Engineer: The target, a heme-binding protein from Pseudomonadota, mixes exposed hydrophobic side chains with charges and loop backbone. How does a small helical binder cover the greasy parts while satisfying the polar ones?

Target: MLILFLVFQTTFAAPVKPFLTLEMAKKIADVCEKKAKSEGWREVNIAIYDDGGNLKLFRRQDKAFLHSIKIAKLKGHTSAGLPRTTRDLGELNYKSGDRPLGIEEVPGFVIFPGGVPIITNDGYQIGGVGVSGATGDQDEECAKVGITAISSMLN

Starting binder, 80 residues: SRERRRWYRELRSGVPPEDRPFVDYMFSLFRESDDLFEHYYYRYRYYRRRGYSAEEVLRILLRQMRRHFPDLYEEYRRWR

Here is the predicted structure of the unmutated complex.
Amino acid sequence: MLILFLVFQTTFAAPVKPFLTLEMAKKIADVCEKKAKSEGWREVNIAIYDDGGNLKLFRRQDKAFLHSIKIAKLKGHTSAGLPRTTRDLGELNYKSGDRPLGIEEVPGFVIFPGGVPIITNDGYQIGGVGVSGATGDQDEECAKVGITAISSMLN
Amino acid sequence: SRERRRWYRELRSGVPPEDRPFVDYMFSLFRESDDLFEHYYYRYRYYRRRGYSAEEVLRILLRQMRRHFPDLYEEYRRWR
């Protein structure tokens, strides 16, 4: 008579921190790209970074301005490292009046619109989106509509 | 825009002839990038309000481009 011995192991998994998945990044880029096309905006570059400051996804629309590649990357990297849009950083930098805070002199930082942090509903930052190639307002809207499209995944 | 064209004329006429190729290069970028326009226009206005001449500000902007956007600086060197 063979007795099968079943061992039940209970383990407590360590808390899993939220992180930016590739599926999230692809959805952001798809929605931003579709928005830019449907509105007839100038072609954009889309750069999405995780909370470690690593590039997660880069997408260039055909004919997007060459120098906007680096700018989109700078916007995404800046907004992945701070829970502020690159617009808000620009306002902060010049808010002191006579003397800017010098944020724009830090290598790897930019302070003009089109960088948006990716923040979970619980307030945890998991990355940032940078968009460049259209106007600053259009770039920022592209990033925001993309992030809104993954809202159900940000729990 | 009218403001962009006004700035181009003012800056170009306000600097020595040897500096005009850089002005022309900058404005070629501004036709393609609002980001670069806003970046340099805001900095230009900041320094001008503090009493720097157009030529002094242009030298500052070129130095900053070389440091922060070295690919643009290298393109300018080939462009001129």

Analyst: Each binder variant is compared with the template, the best design so far. These structures and binding effects may be plausible, but they are computed, not measured.

Engineer: Is serine in place of Phe69, with isoleucine in place of Leu72, predicted to enhance binding, weaken it or neither?

Analyst: Weaken it. Phe69 rests against target Leu74 and Leu72 against target His67. The variant has no reliable placement, perhaps because hydrophobic cover is lost.

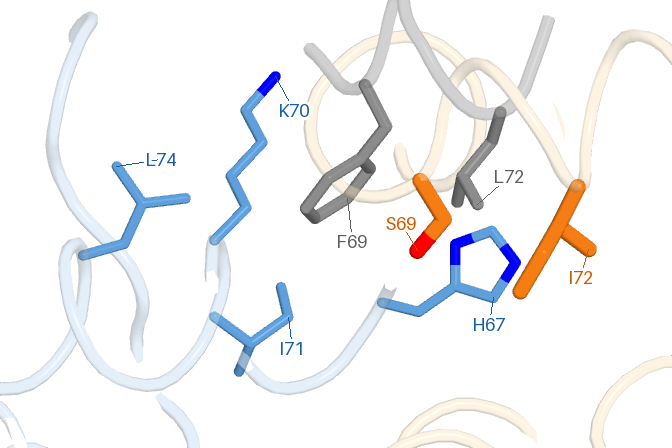
Serine and isoleucine at binder 69 and 72 near target His67 and Leu74, with old side chains gray, new orange and target residues blue. Each close-up shows one of several predicted models, with close polar atoms joined by dashes; a bond that most other predictions lack is treated as absent in the text.

Engineer: Will lysine in place of Leu29 bind worse?

Analyst: Yes, worse in the prediction. Leu29 only grazes target Phe65 and His67, yet the docking becomes uncertain. Leucine may support the binder's own fold.

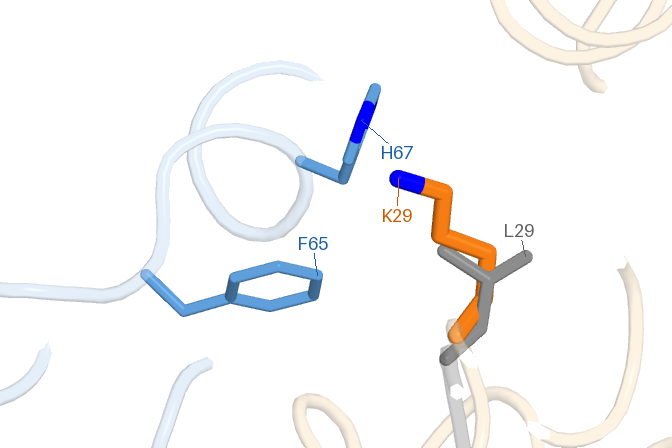
Lysine in place of Leu29, near target Phe65 and His67.

Engineer: Should I expect a boost from glutamate in place of Arg43 and alanine in place of Pro70?

Analyst: No, expect little change. Salt bridges to target Glu104 and Glu105 give way to a hydrogen bond with target Tyr94, suggesting they are replaceable. Either residue at 70 just brushes target Lys70.

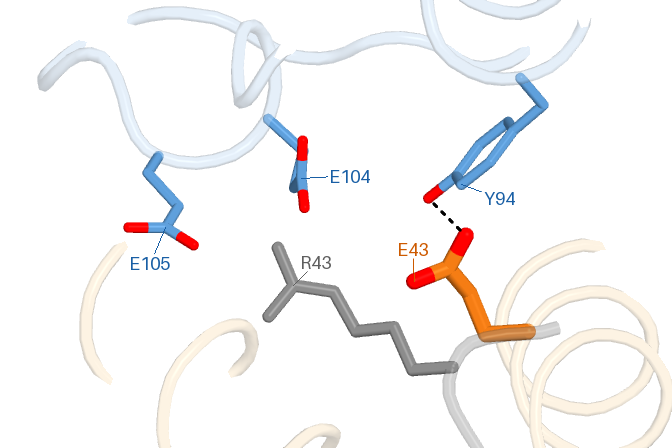
Glutamate in place of Arg43, with target Tyr94, Glu104 and Glu105.

Engineer: Is glutamate in place of Arg31, with glutamine in place of His68, predicted to be better?

Analyst: Yes, predicted better, and this becomes the template. Position 31 keeps its backbone hydrogen bond to target Arg42. His68 leans on target Glu105, whereas Gln68 hydrogen-bonds to the target's Glu104 backbone. That may help, though neither mutation is isolated.

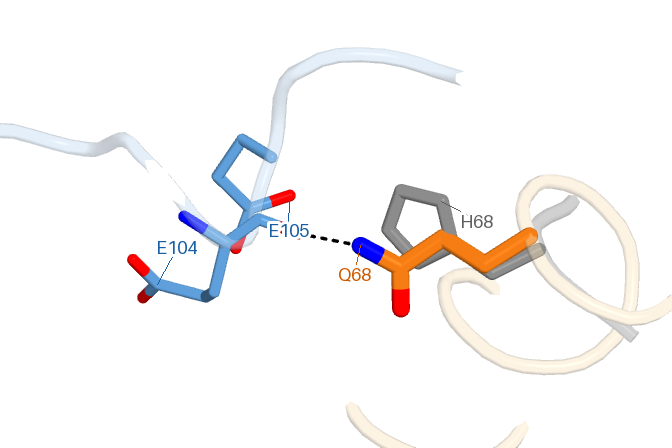
Glutamine in place of His68, beside target Glu104 and Glu105.

Engineer: How would you classify asparagine in place of His39 with methionine in place of Arg43?

Analyst: Strongly enhancing in the prediction, so both carry forward. Asn39 retains contact with target Phe112, and Met43 lies against target Glu104 without arginine's polar bonds. Binder Tyr46 gains contact with target Tyr94 and hydrogen bonds to the target's Ser96 and Arg99 backbone, so the pair may let this helix seat better.

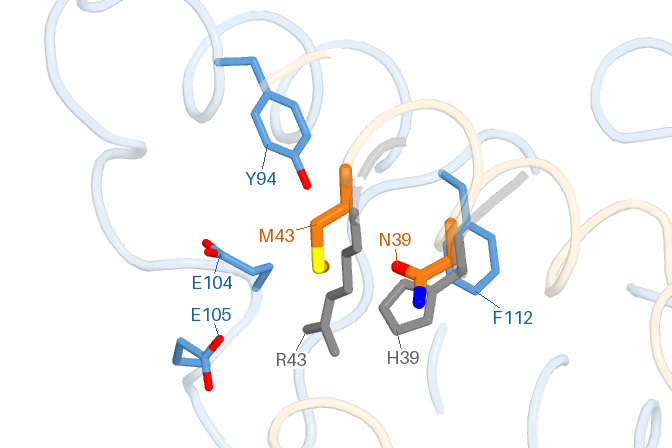
Asparagine and methionine at binder 39 and 43, with target Phe112 and Glu104.

Engineer: Does arginine in place of both Pro21 and Glu32 bind worse?

Analyst: No, about equally in the model. Position 21 has no lasting target contact. Arg32 gives up the salt bridge to target Arg42 but keeps the backbone hydrogen bond and touches target Phe65.

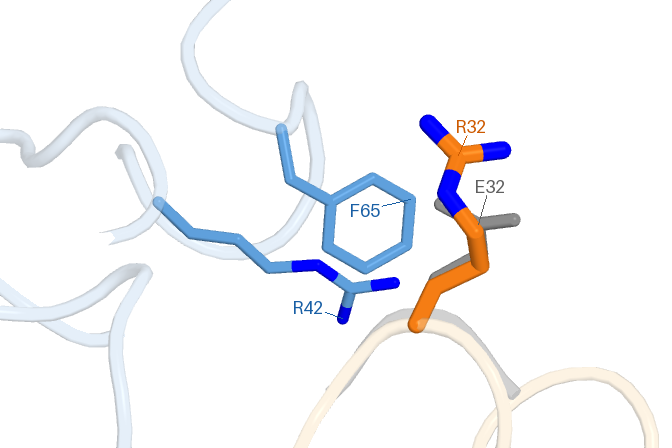
Arginine in place of Glu32, near target Arg42 and Phe65.

Engineer: Would glycine in place of Asp34 and phenylalanine in place of Tyr46 boost binding?

Analyst: No, expect a decline. Glycine retains little of aspartate's contact with target Thr135. Phe46 still meets target Tyr94, Arg99 and Pro100, but lacks the hydroxyl for bonding to that loop's backbone. Either loss could matter.

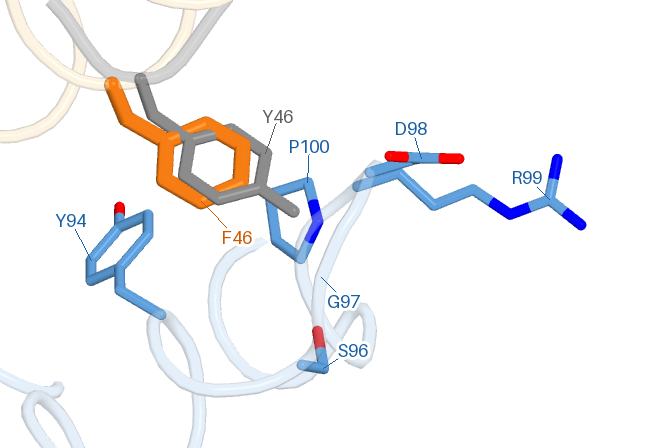
Phenylalanine in place of Tyr46, against the target's Tyr94 to Pro100 stretch.

Engineer: Is leucine in place of Asn39, with arginine in place of Tyr46, the better binder?

Analyst: No, predicted far worse. Leu39 keeps target Phe112 and adds target Glu104, but Arg46 only skims the loop that tyrosine nestles into. Losing the ring is a plausible cause.

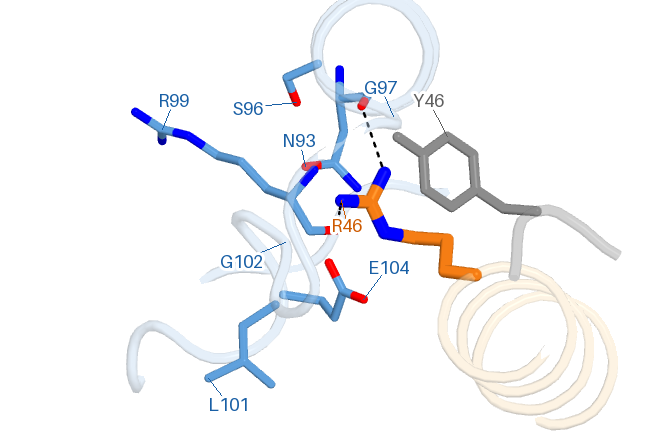
Arginine in place of Tyr46, near target Asn93, Leu101 and Glu104.

Engineer: What is the effect of valine in place of both Met43 and Tyr47, plus asparagine in place of Leu72?

Analyst: Severely detrimental, as modelled. The original residues touch target Glu104, Pro100 and His67 respectively, and the variant finds no convincing pose. Smaller side chains may leave gaps, and all three are poor helix formers.

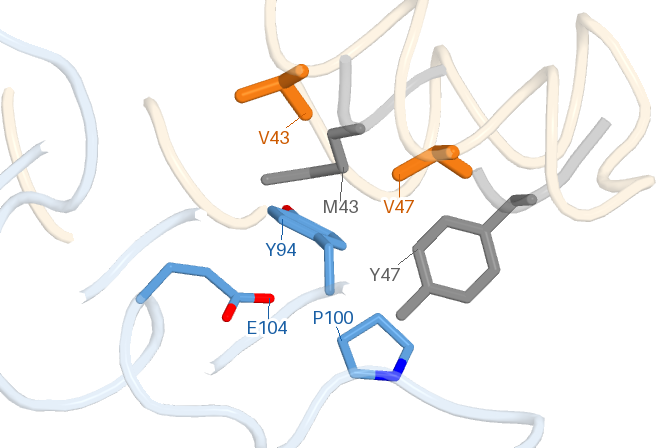
Valines at binder 43 and 47, near target Pro100 and Glu104.

Engineer: Does arginine in place of Glu32, alone, bind worse?

Analyst: No, about equally in the prediction. The target Arg42 salt bridge goes while the target Phe65 contact stays, so the charge pair seems dispensable.

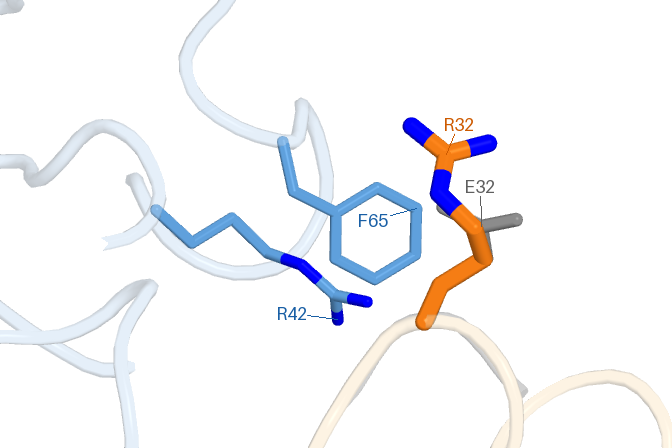
Arginine in place of Glu32, beside target Arg42 and Phe65.

Engineer: Should I expect gains from threonine in place of Asp34, valine in place of Tyr47 and alanine in place of Arg50?

Analyst: No, expect a steep decline, with no dependable docking. The template uses these positions to touch target Thr135 and Pro100 and bond to the target's Gly97 backbone. Val47 recurs here, which is suggestive but doesn't isolate it.

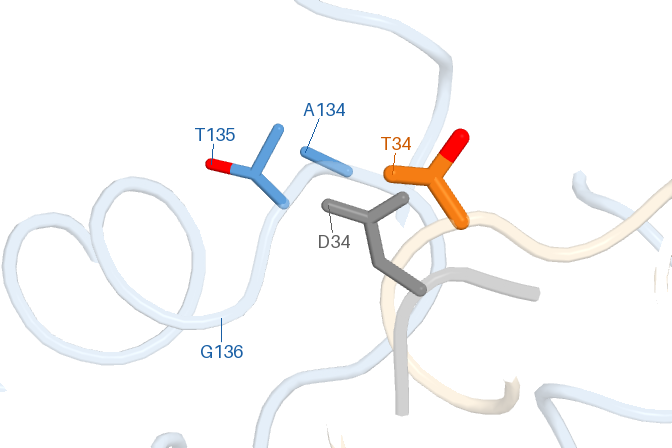
Threonine in place of Asp34, near target Ala134, Thr135 and Gly136.

Engineer: Is leucine in place of Asp34 predicted to be better?

Analyst: No, predicted far worse. Leucine still touches target Thr135, so contacts explain little. A bulky hydrophobe may suit this tight approach to the target's backbone poorly.

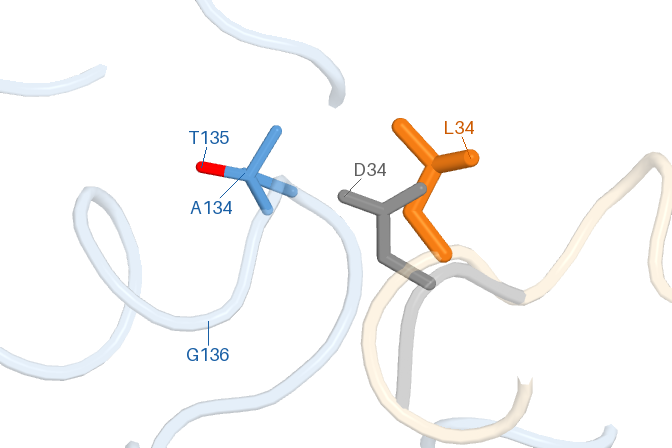
Leucine in place of Asp34, by target Ala134, Thr135 and Gly136.

Engineer: How does arginine in place of Gln68 rate?

Analyst: Predicted neutral. Arginine keeps hydrogen bonds to the target backbone at Glu104 and Phe109, dropping the one at Val106. Donating hydrogen bonds seems to matter more than charge.

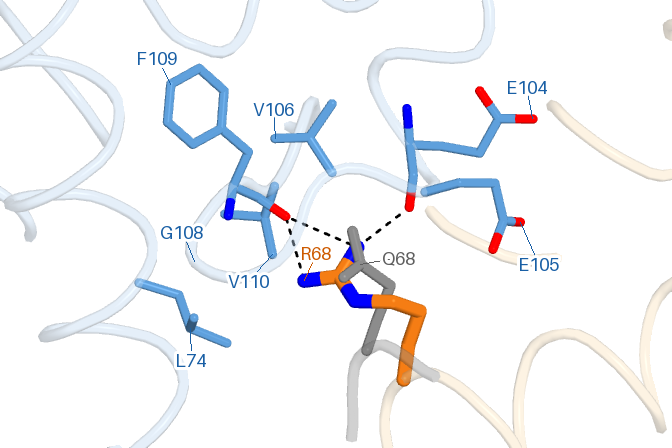
Arginine in place of Gln68, near target Glu104, Val106 and Phe109.

Engineer: Will glutamine in place of Arg50, aspartate in place of Gln64 and tyrosine in place of Phe69 bind worse?

Analyst: Yes, far worse in the prediction, and the pose is uncertain. Arg50 and Gln64 bond to the target backbone at Gly97 and Glu104. Aspartate could repel that glutamate, while tyrosine could bury a hydroxyl among target Leu74, Val110 and Phe112.

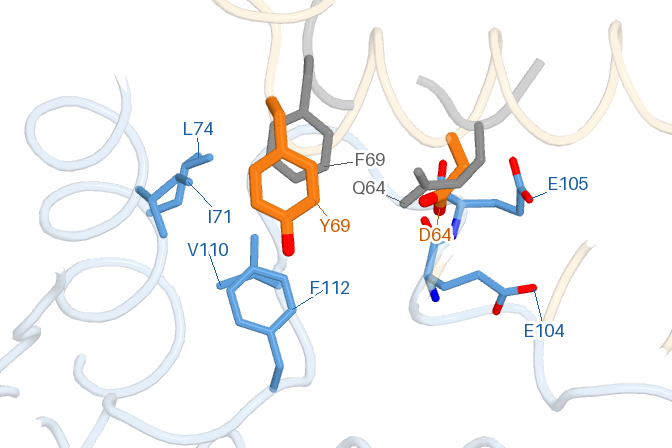
Aspartate and tyrosine at binder 64 and 69, overlaid on the earlier pose near target Leu74, Glu104 and Phe112.

Engineer: Should arginine in place of Glu32 with phenylalanine in place of Tyr46 boost binding?

Analyst: No, expect no real change. Arg32 stays on target Phe65, close to the like-charged target Arg42. Phe46 keeps the ring contacts without the hydrogen bonds, so the hydroxyl looks optional in this combination.

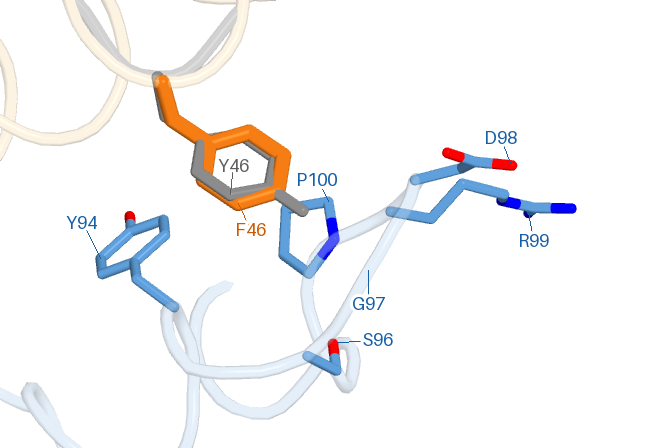
Phenylalanine in place of Tyr46, with target Tyr94, Arg99 and Pro100.

Engineer: Is glycine in place of Asp34, with histidine in place of Gln64 and methionine in place of Leu72, better?

Analyst: Yes, predicted better, giving a new template. Glycine may allow a closer approach, since binder Asp35 and Glu38 gain bonds to the target backbone at Ala134 and Gly136. His64 lies against target Glu104, and Met72 reaches target Ile71 as well as His67. The credit can't be divided.

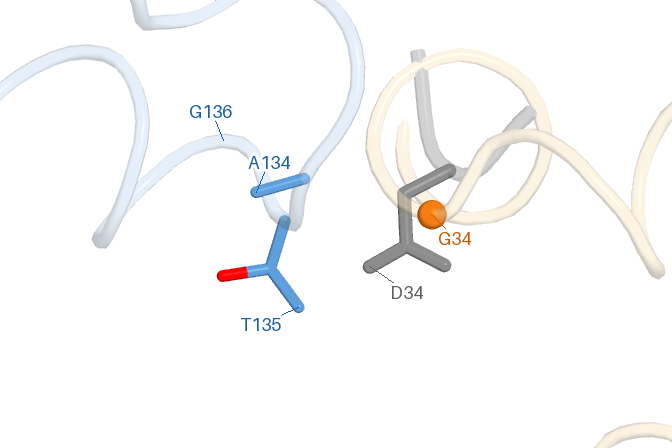
Glycine in place of Asp34, beside target Ala134, Thr135 and Gly136.

Engineer: On this template, how would you classify arginine in place of Glu32?

Analyst: Predicted enhancing, and it is kept. It holds target Phe65 but trades the target Arg42 salt bridge for a nearby like charge. The contacts don't explain the gain, and its earlier neutrality suggests dependence on background.

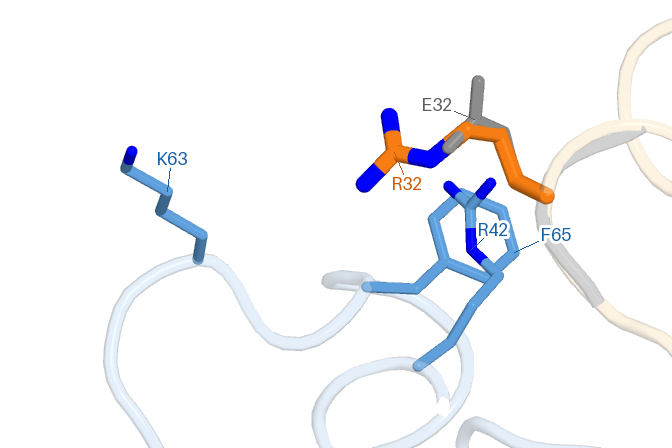
Arginine in place of Glu32, with target Arg42, Lys63 and Phe65.

Engineer: Does glutamate in place of Arg32, with phenylalanine in place of Tyr46, bind worse?

Analyst: Yes, far worse as computed. The target Arg42 salt bridge returns, but this undoes the previous gain, and Phe46 loses the bond to the target's Arg99 backbone. Both may contribute.

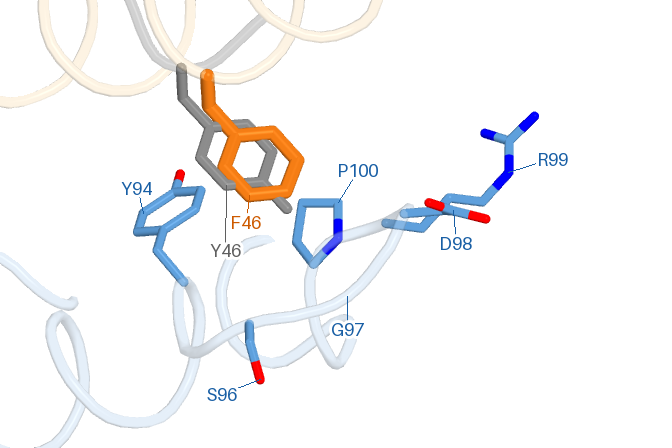
Phenylalanine in place of Tyr46, beside target Tyr94, Arg99 and Pro100.

Engineer: Which design comes out best?

Analyst: The template with Glu31, Arg32, Gly34, Asn39, Met43, His64, Gln68 and Met72. It is predicted to bind far better than the start, with a confidently modelled interface.

Best design: SRERRRWYRELRSGVPPEDRPFVDYMFSLFERSGDLFENYYYMYRYYRRRGYSAEEVLRILLRHMRRQFPDMYEEYRRWR

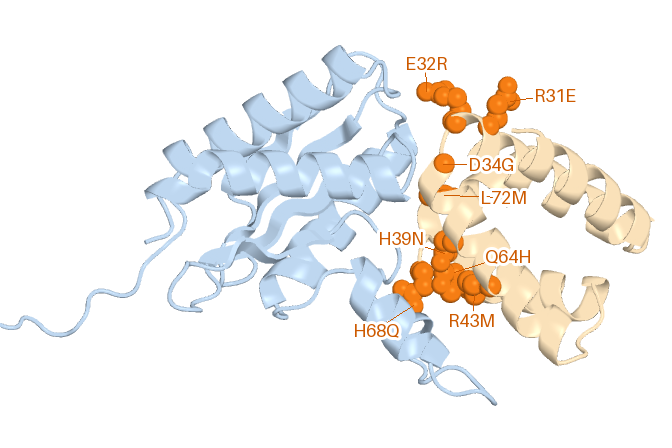
The final complex, target pale blue and binder pale orange, with changed side chains as orange spheres.

Engineer: So what does this target want?

Analyst: The predictions favor hydrophobic cover: binder Phe69 on target Leu74, Val110 and Phe112, binder Leu36 and Met72 on target Ile71, and rings at binder 46 and 47 on target Pro100, with tyrosine the safer choice at 46. They also favor hydrogen bonds to exposed target backbone, from binder Asp35, Glu38, His64 and Gln68. Asn39 with Met43 is a favored pairing, as is Arg32 over target Phe65 once Gly34, His64 and Met72 are present.

Binder Asp35, Arg67 and Asp71 pair with target Lys75, Glu105 and Lys70, though the salt bridges from binder 32 and 43 look expendable. The predictions argue against leucine at 34, lysine at 29, and combinations that remove the rings at 46, 47 or 69.